The target is a bacterial protein with a flavin reductase-like domain. Its binding site combines a patch of aromatic and small residues with basic side chains, a helical surface and a partly acidic loop. The binder was a nanobody, numbered here sequentially along its chain, as is the target. All structures and binding outcomes were computed, and none was tested by experiment.

Target sequence: MVKNIDELNVNVFELFNKDWALLAAGSIGDYNAMTIGWGQLGTLWNKNVVTVFVKPVRCTHGFMDANEYFTVGFYPQEYRRDLTILGSKSGRDGDKIALTRLTPRAVVHGVTFAQAELTLICKKIYRHDMELANIPADAAKAYYAEEAPHTIYIGEVVGFVES

Starting nanobody: QVQLVESGGGLVQAGGSLRLSCAASGFTDDRYAIGWYRQAPGKEREFVAAIVLITDLIYYADSVKGRFTISRDNAKNTVYLQMNSLKPEDTAVYYCAVKHPFEVVDSLNAAYWGQGTQVTVSS

The two are predicted to dock like this:
Amino acid sequence: MVKNIDELNVNVFELFNKDWALLAAGSIGDYNAMTIGWGQLGTLWNKNVVTVFVKPVRCTHGFMDANEYFTVGFYPQEYRRDLTILGSKSGRDGDKIALTRLTPRAVVHGVTFAQAELTLICKKIYRHDMELANIPADAAKAYYAEEAPHTIYIGEVVGFVES
Amino acid sequence: QVQLVESGGGLVQAGGSLRLSCAASGFTDDRYAIGWYRQAPGKEREFVAAIVLITDLIYYADSVKGRFTISRDNAKNTVYLQMNSLKPEDTAVYYCAVKHPFEVVDSLNAAYWGQGTQVTVSS
């Protein structure tokens, strides 16, 4: 049980890469979510922050731009298949949440899912579209040949929920 | 280095079947998806089918559901596309591709592409 975010004890190199996360923005009646395998936890401007990356082609990108807050949720391994669906399928192709065992739940400033072990509630404090000229050639070829680069979103962790 | 080699294309009469193979080598990460895409003359490349390696979740384009089956053989590092009930409109160059983890499968962005194999369905 985490009593404040400073007590969080995780291997940051496994947290996103192996355990993955759900990124969500919006409210219980109008939200979007997607699975992310990239993320960063750290400190910026003396605040505890989460950094996430979203391509403009993803439906969630519009929700990230339109909302002051976003959530990052982490799930037990038994939901790995559900997270795969939310990462591989576009929100434009219908209600992708309905294809999963995940149940949406309102939290302060946003939406999470009942099945989350931990949800970070983040207030956006910085946004930047990655510039192709600053991306190494091998990454640009691998990730951005057909699609615009990710937008970087940095959010201050202003709350969290454990289940 | 990642390499994708497609095989199994050819000429077949309408109603017939073909099995395409994609031999994949040079990657050690099963978080990728492997997909099949096709491009008919004068048309845009389009999604056909994909399998997410870590979960074996499978996706099909609506135009091929019920007729095509994607599968894989882990021992041979090979992904297959079984194409049944072929129609002339299935005529295309078929490409195997490796998709990044959590890349939407019907997106045309991919980490690596194969060279393609021609499938021609005569009436």

In the starting model, CDR2 lay against target Arg81 and Thr84. CDR3 placed Phe102 beside target Trp20, ran past target Arg58 and Ser88, and reached the target stretch from Ala142 to Glu147.

## Round 1: position 104

Predicted affinity after p.Val104Tyr stood above that of the starting design. In CDR3, the valine had touched only target Arg58. Tyrosine kept that contact, added a hydrogen bond to it, and reached target Lys89 and Ser90. A ring with a polar tip probably suits these long basic side chains, offering both a flat surface and a bonding partner. Tyr104 was carried forward.

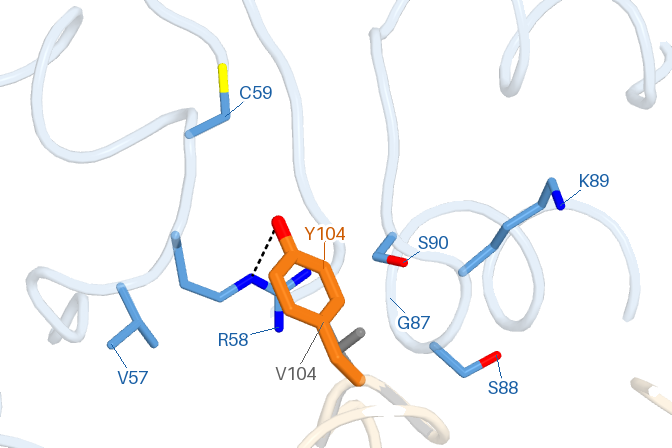
The p.Val104Tyr site near target Arg58, Lys89 and Ser90, with the old side chain gray, the new one orange and target residues blue. Each close-up shows one of several predicted models, with close polar atoms joined by dashes; the discussion ignores those that don't recur across predictions.

## Round 2: positions 57 and 111

Placed in the best design so far, p.Leu57Val + p.Ala111Gln appeared favorable to predicted binding. In CDR2, the shorter Val57 stayed against target Arg81 and Thr84 but let go of Ile85. In CDR3, Ala111 had only grazed target Ala142, whereas glutamine hydrogen-bonded to its backbone and also met target Tyr143. Binder Glu103 gained a salt bridge to target Lys55. Neither mutation was tested alone, and both were kept.

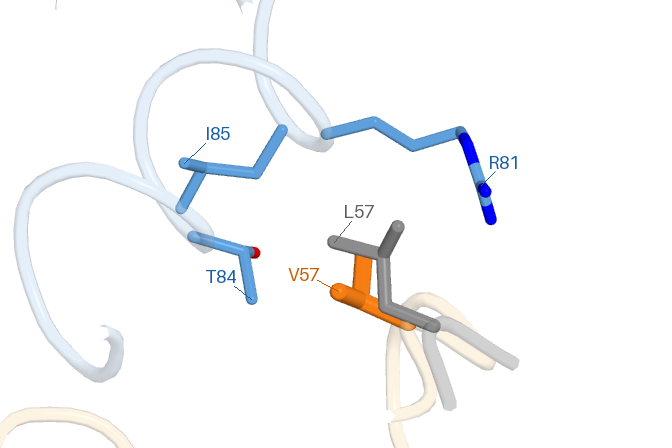
The p.Leu57Val site with target Arg81, Thr84 and Ile85.

## Round 3: position 102

For p.Phe102Leu, computed binding was on a par with the best design so far. Leucine retained the contacts with target Trp20, Thr35 and Ile36 and the backbone hydrogen bond to target Arg58, but no longer reached target Gly37 or Gly87. Binder Pro101 now leaned on Trp20, perhaps compensating. The patch seemed not to require an aromatic ring, but the mutation was not adopted.

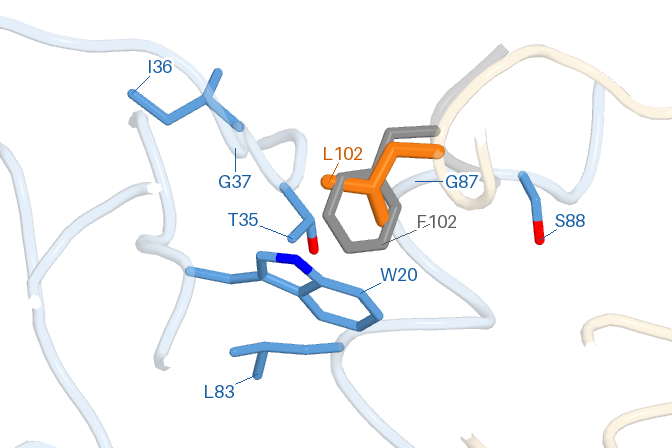
The p.Phe102Leu site with target Trp20, Thr35, Ile36 and Gly37.

## Round 4: positions 102 and 108

The pair p.Phe102Leu + p.Leu108Gly was predicted to leave the binder about as potent as the best design so far. Leu102 sat as in round 3, and Gly108 brushed target Glu146 as lightly as leucine had. The side chain at 108 therefore seemed to contribute little. Neither mutation was kept.

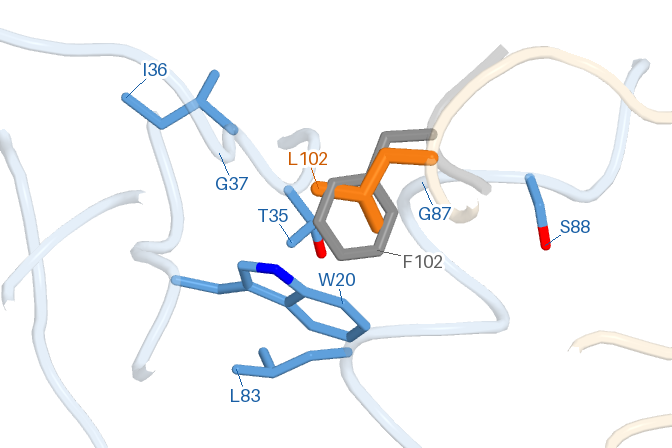
The p.Phe102Leu site in this double mutant, with target Trp20, Thr35 and Ile36.

## Round 5: positions 57 and 104

With p.Val57Thr + p.Tyr104Ile, predicted affinity fell far below that of the best design so far. The variant could not be placed reliably on the target, so its contacts were unknown. Isoleucine lacks tyrosine's reach and hydroxyl, and threonine makes a CDR2 contact more polar; either could have mattered.

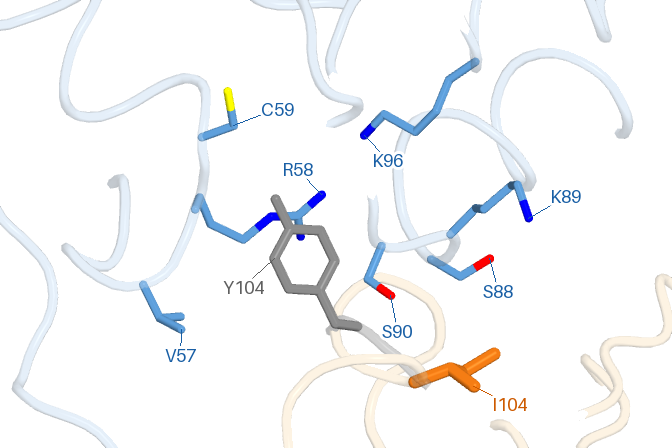
The p.Tyr104Ile variant laid onto the earlier design's pose, near target Arg58, Lys89 and Ser90.

## Round 6: positions 102 and 106

Introducing p.Phe102Trp + p.Asp106Leu seemed strongly unfavorable to modelled binding. Tryptophan reached target Trp38 but lost target Ile36, Gly87 and the backbone bond to Arg58. Leu106 could not replace the aspartate's hydrogen bond to target Ser90, and the salt bridge from binder Glu103 also disappeared. Added bulk and lost polarity may both have unsettled CDR3.

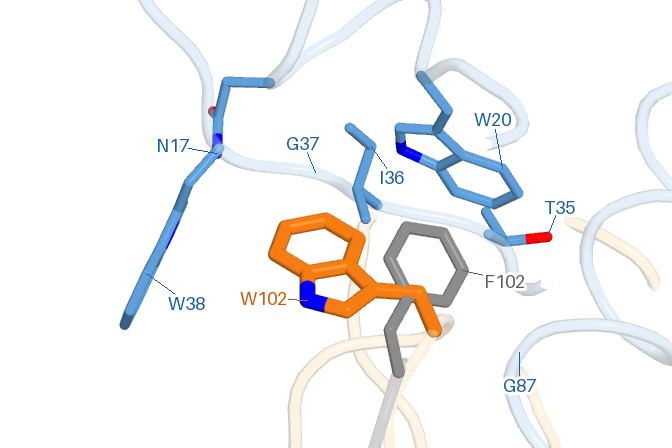
The p.Phe102Trp site with target Trp20, Thr35, Gly37 and Trp38.

## Round 7: positions 104 and 109

Computed binding for p.Tyr104Glu + p.Asn109Leu showed a large loss against the best design so far. Glutamate looked well matched, forming salt bridges with target Arg58 and Arg92, although it gave up target Lys89 and the bond that tyrosine was making to the backbone of target Cys59. Leu109 kept the asparagine's neighbors but lost its hydrogen bonds to the backbone of target Tyr143, Ala145 and Glu146. The new charge pairs were evidently not enough to offset these losses.

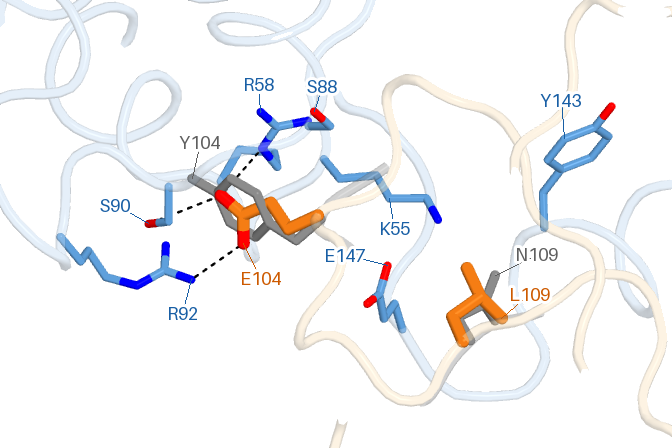
The p.Tyr104Glu + p.Asn109Leu sites with target Arg58, Arg92, Tyr143 and Glu147.

## Round 8: position 109

On its own, p.Asn109Ser was predicted to make the binder less potent than the best design so far. Serine touched only target Glu147, without the asparagine's backbone bonds, and binder Glu103 and Gln111 lost their holds on target Lys55 and Ala142, respectively. The asparagine amide, able both to donate and accept hydrogen bonds, probably fits this exposed backbone better than a short hydroxyl does.

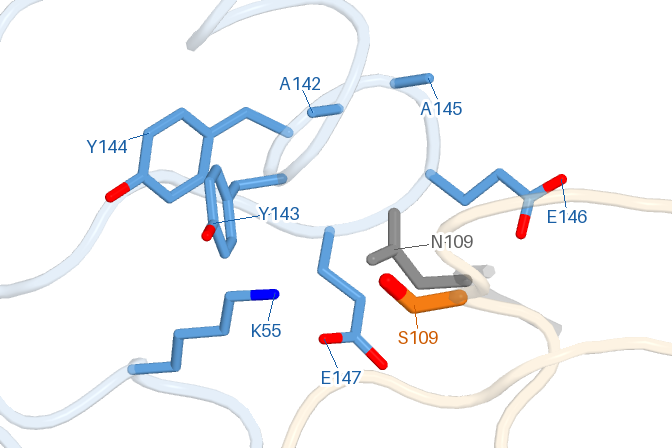
The p.Asn109Ser site beside target Ala142 through Glu147.

## Round 9: positions 57 and 102

After p.Val57Thr + p.Phe102Asp, expected affinity was far below that of the best design so far. No dependable binding pose emerged. Burying a carboxylate against target Trp20 and Ile36 would plausibly be costly, but Thr57 was also present in the similarly unresolved round 5 and could not be cleared.

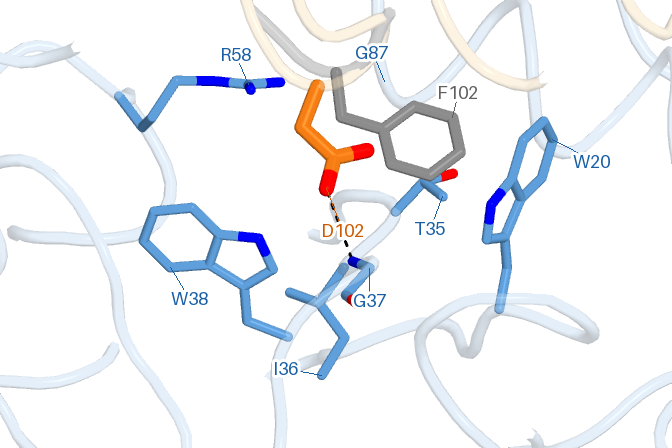
The p.Phe102Asp site with target Trp20, Thr35 and Ile36.

## Round 10: positions 107 and 109

In the best design so far, p.Ser107Tyr + p.Asn109His appeared highly unfavorable to predicted binding. Ser107 had hydrogen-bonded to target Glu147, while tyrosine lay instead against target Val57 and Ser90. His109 bonded to target Glu146 but did not reproduce the asparagine's backbone network. Together, the larger rings seemed to loosen the hold on the acidic loop.

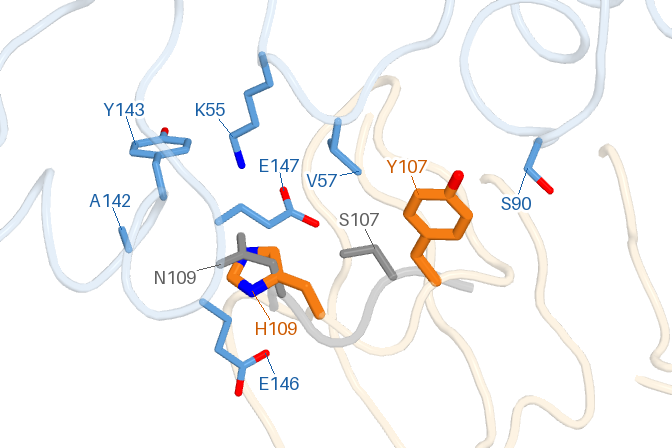
The p.Ser107Tyr + p.Asn109His sites with target Val57, Ser90, Glu146 and Glu147.

## Round 11: positions 55 and 104

For p.Thr55Pro + p.Tyr104Arg, modelled binding was much poorer than for the best design so far. In CDR2, proline, which has neither a backbone NH nor a hydroxyl, lost the threonine's hydrogen bonds to target Arg81 and Thr84. Arg104 left the tyrosine's site and paired with target Glu147, as might be expected of a positive charge placed near target Arg58 and Lys89.

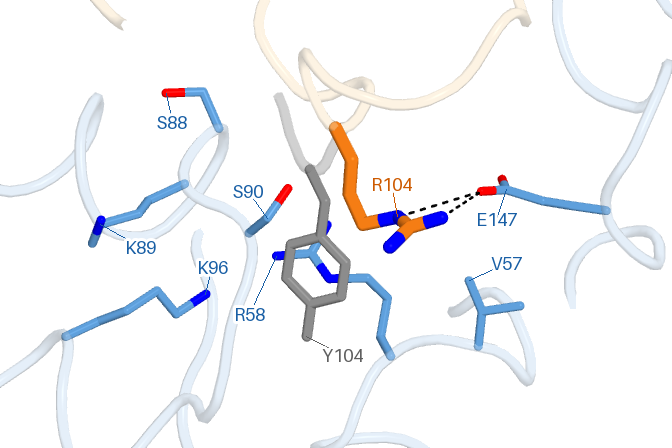
The p.Tyr104Arg site with target Arg58, Lys89 and Glu147.

## Round 12: positions 104 and 107

The combination p.Tyr104Leu + p.Ser107Leu was predicted to make the binder far less potent than the best design so far. Leu104 merely skimmed target Ser88, and Leu107 found no lasting partner in place of target Glu147. Binder Thr55 also lost packing against target Arg81 and Thr84. Removing both hydroxyls may have shifted the nanobody as a whole.

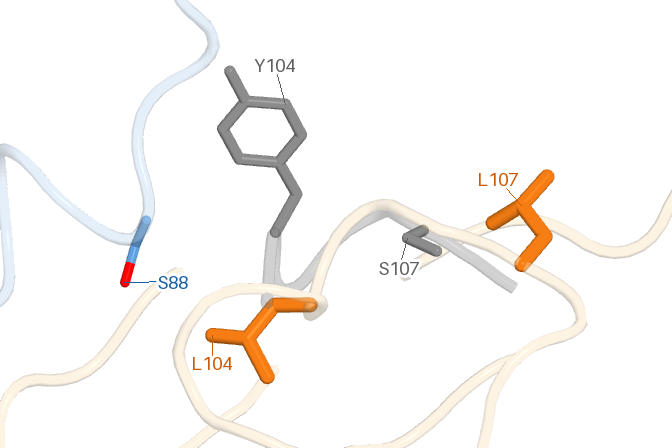
The p.Tyr104Leu + p.Ser107Leu sites near target Ser88, with the old binder laid onto the new pose.

## Round 13: positions 104 and 109

Predicted affinity with p.Tyr104Ala + p.Asn109Ser lay far below that of the best design so far. Alanine made only glancing contacts around target Arg58 and Ser90. This time Ser109 hydrogen-bonded to target Lys55, Glu147 and the Tyr143 backbone, yet the loss exceeded that from serine alone in round 8, suggesting a further cost from removing the tyrosine.

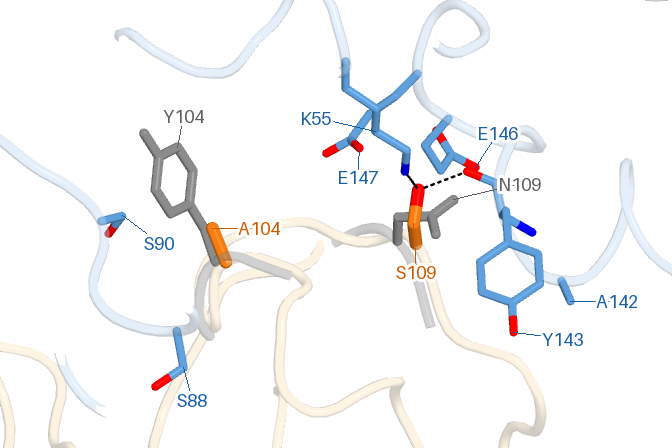
The p.Tyr104Ala + p.Asn109Ser sites with target Lys55, Ser90, Tyr143 and Glu147.

## Round 14: position 29

In CDR1, p.Asp29Phe seemed inconsequential for computed binding. Neither side chain made steady contact with the target, which probably explains why so different a residue was tolerated. It was not retained.

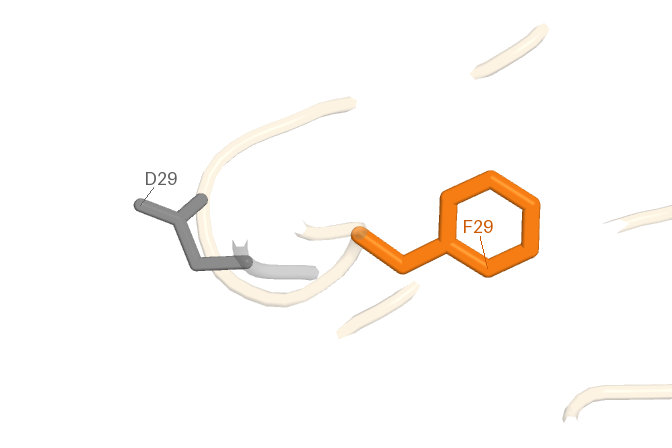
The p.Asp29Phe site, with no target residue close enough to be drawn.

## Round 15: positions 102 and 110

Modelled binding for p.Phe102Trp + p.Ala110Lys was a large step down from the best design so far. Here tryptophan preserved most of the phenylalanine's contacts, trading target Gly37 for Thr84. Ala110 had lain just within reach of target Ala142, but lysine found no stable partner, and binder Gln111 lost its contacts with target Ala142 and Tyr143. Disturbance at this end of CDR3 may have contributed, though the mutations could not be separated.

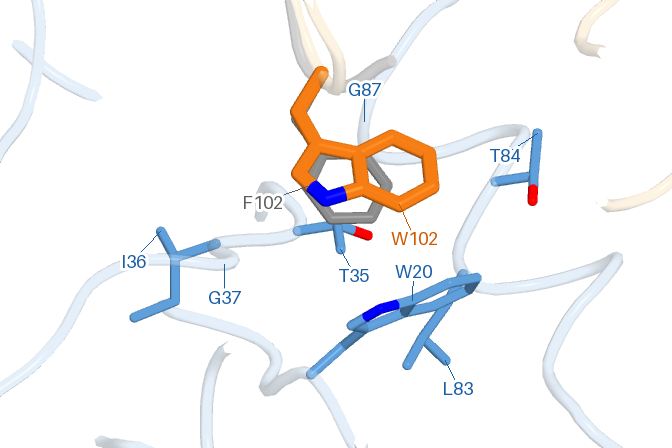
The p.Phe102Trp site with target Trp20, Ile36, Thr84 and Gly87.

## Round 16: positions 33 and 102

With p.Ala33Ser + p.Phe102Leu, the binder was predicted to be more potent than the best design so far, and both mutations were kept. Leu102 sat as before, and binder Gln111 hydrogen-bonded to target Tyr143 instead of Ala142. Because leucine alone had been neutral, the comparison pointed to Ser33 in CDR1, at least alongside Leu102. Neither alanine nor serine there steadily touched the target, so the contacts did not explain the gain.

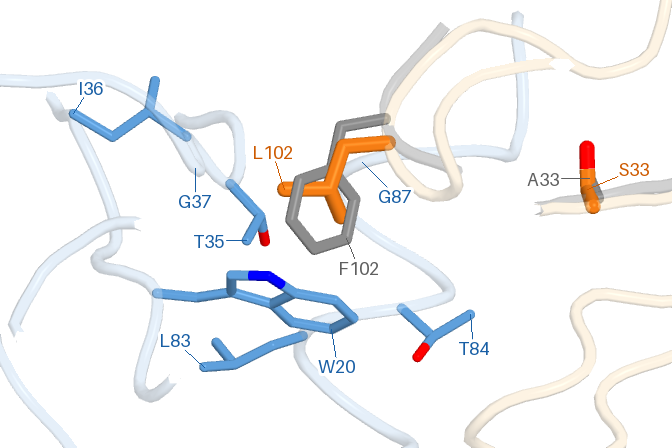
The p.Ala33Ser + p.Phe102Leu sites with target Trp20, Thr35 and Ile36.

## What the predictions favor

The best design overall carried p.Ala33Ser + p.Leu57Val + p.Phe102Leu + p.Val104Tyr + p.Ala111Gln. It had a confidently modelled interface and was predicted to bind far better than the starting nanobody.

Final sequence: QVQLVESGGGLVQAGGSLRLSCAASGFTDDRYSIGWYRQAPGKEREFVAAIVLITDVIYYADSVKGRFTISRDNAKNTVYLQMNSLKPEDTAVYYCAVKHPLEYVDSLNAQYWGQGTQVTVSS

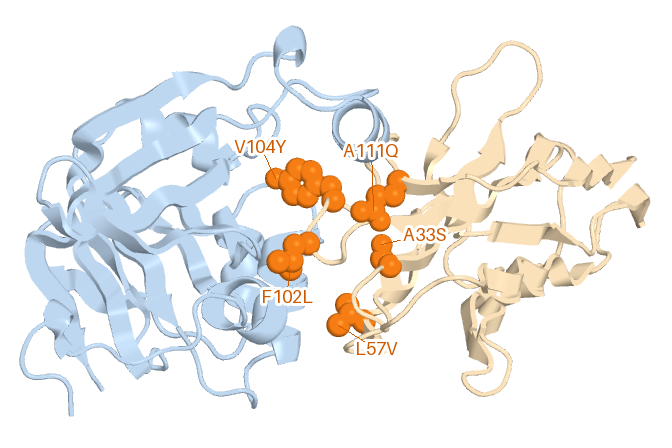
The final complex, with the target pale blue, the binder pale orange and side chains that differ from the start as orange spheres.

The predictions favored an interface carried mainly by CDR3, with Tyr104 against target Arg58, Lys89 and Ser90, Asn109 bonding to the target backbone around Tyr143 to Glu146, and leucine or phenylalanine at 102 beside target Trp20. These positions had the clearest evidence, from single mutations. Binder Glu103, Asp106, Ser107 and Gln111 supplied polar partners for target Lys55, Ser90, Glu147 and Tyr143, respectively, while Thr55 and Val57 in CDR2 held the helix at target Arg81 and Thr84. Ser33 seemed to help indirectly.

The models argued against replacing Asn109 and, less firmly because the mutations came in pairs, against aliphatic or charged residues at 104, tryptophan or aspartate at 102, bulky residues at 106, 107 or 110, proline at 55 and threonine at 57. Overall, they favored a moderately sized hydrophobic side chain at the target's Trp20 patch, flanked by well-placed hydrogen bonds.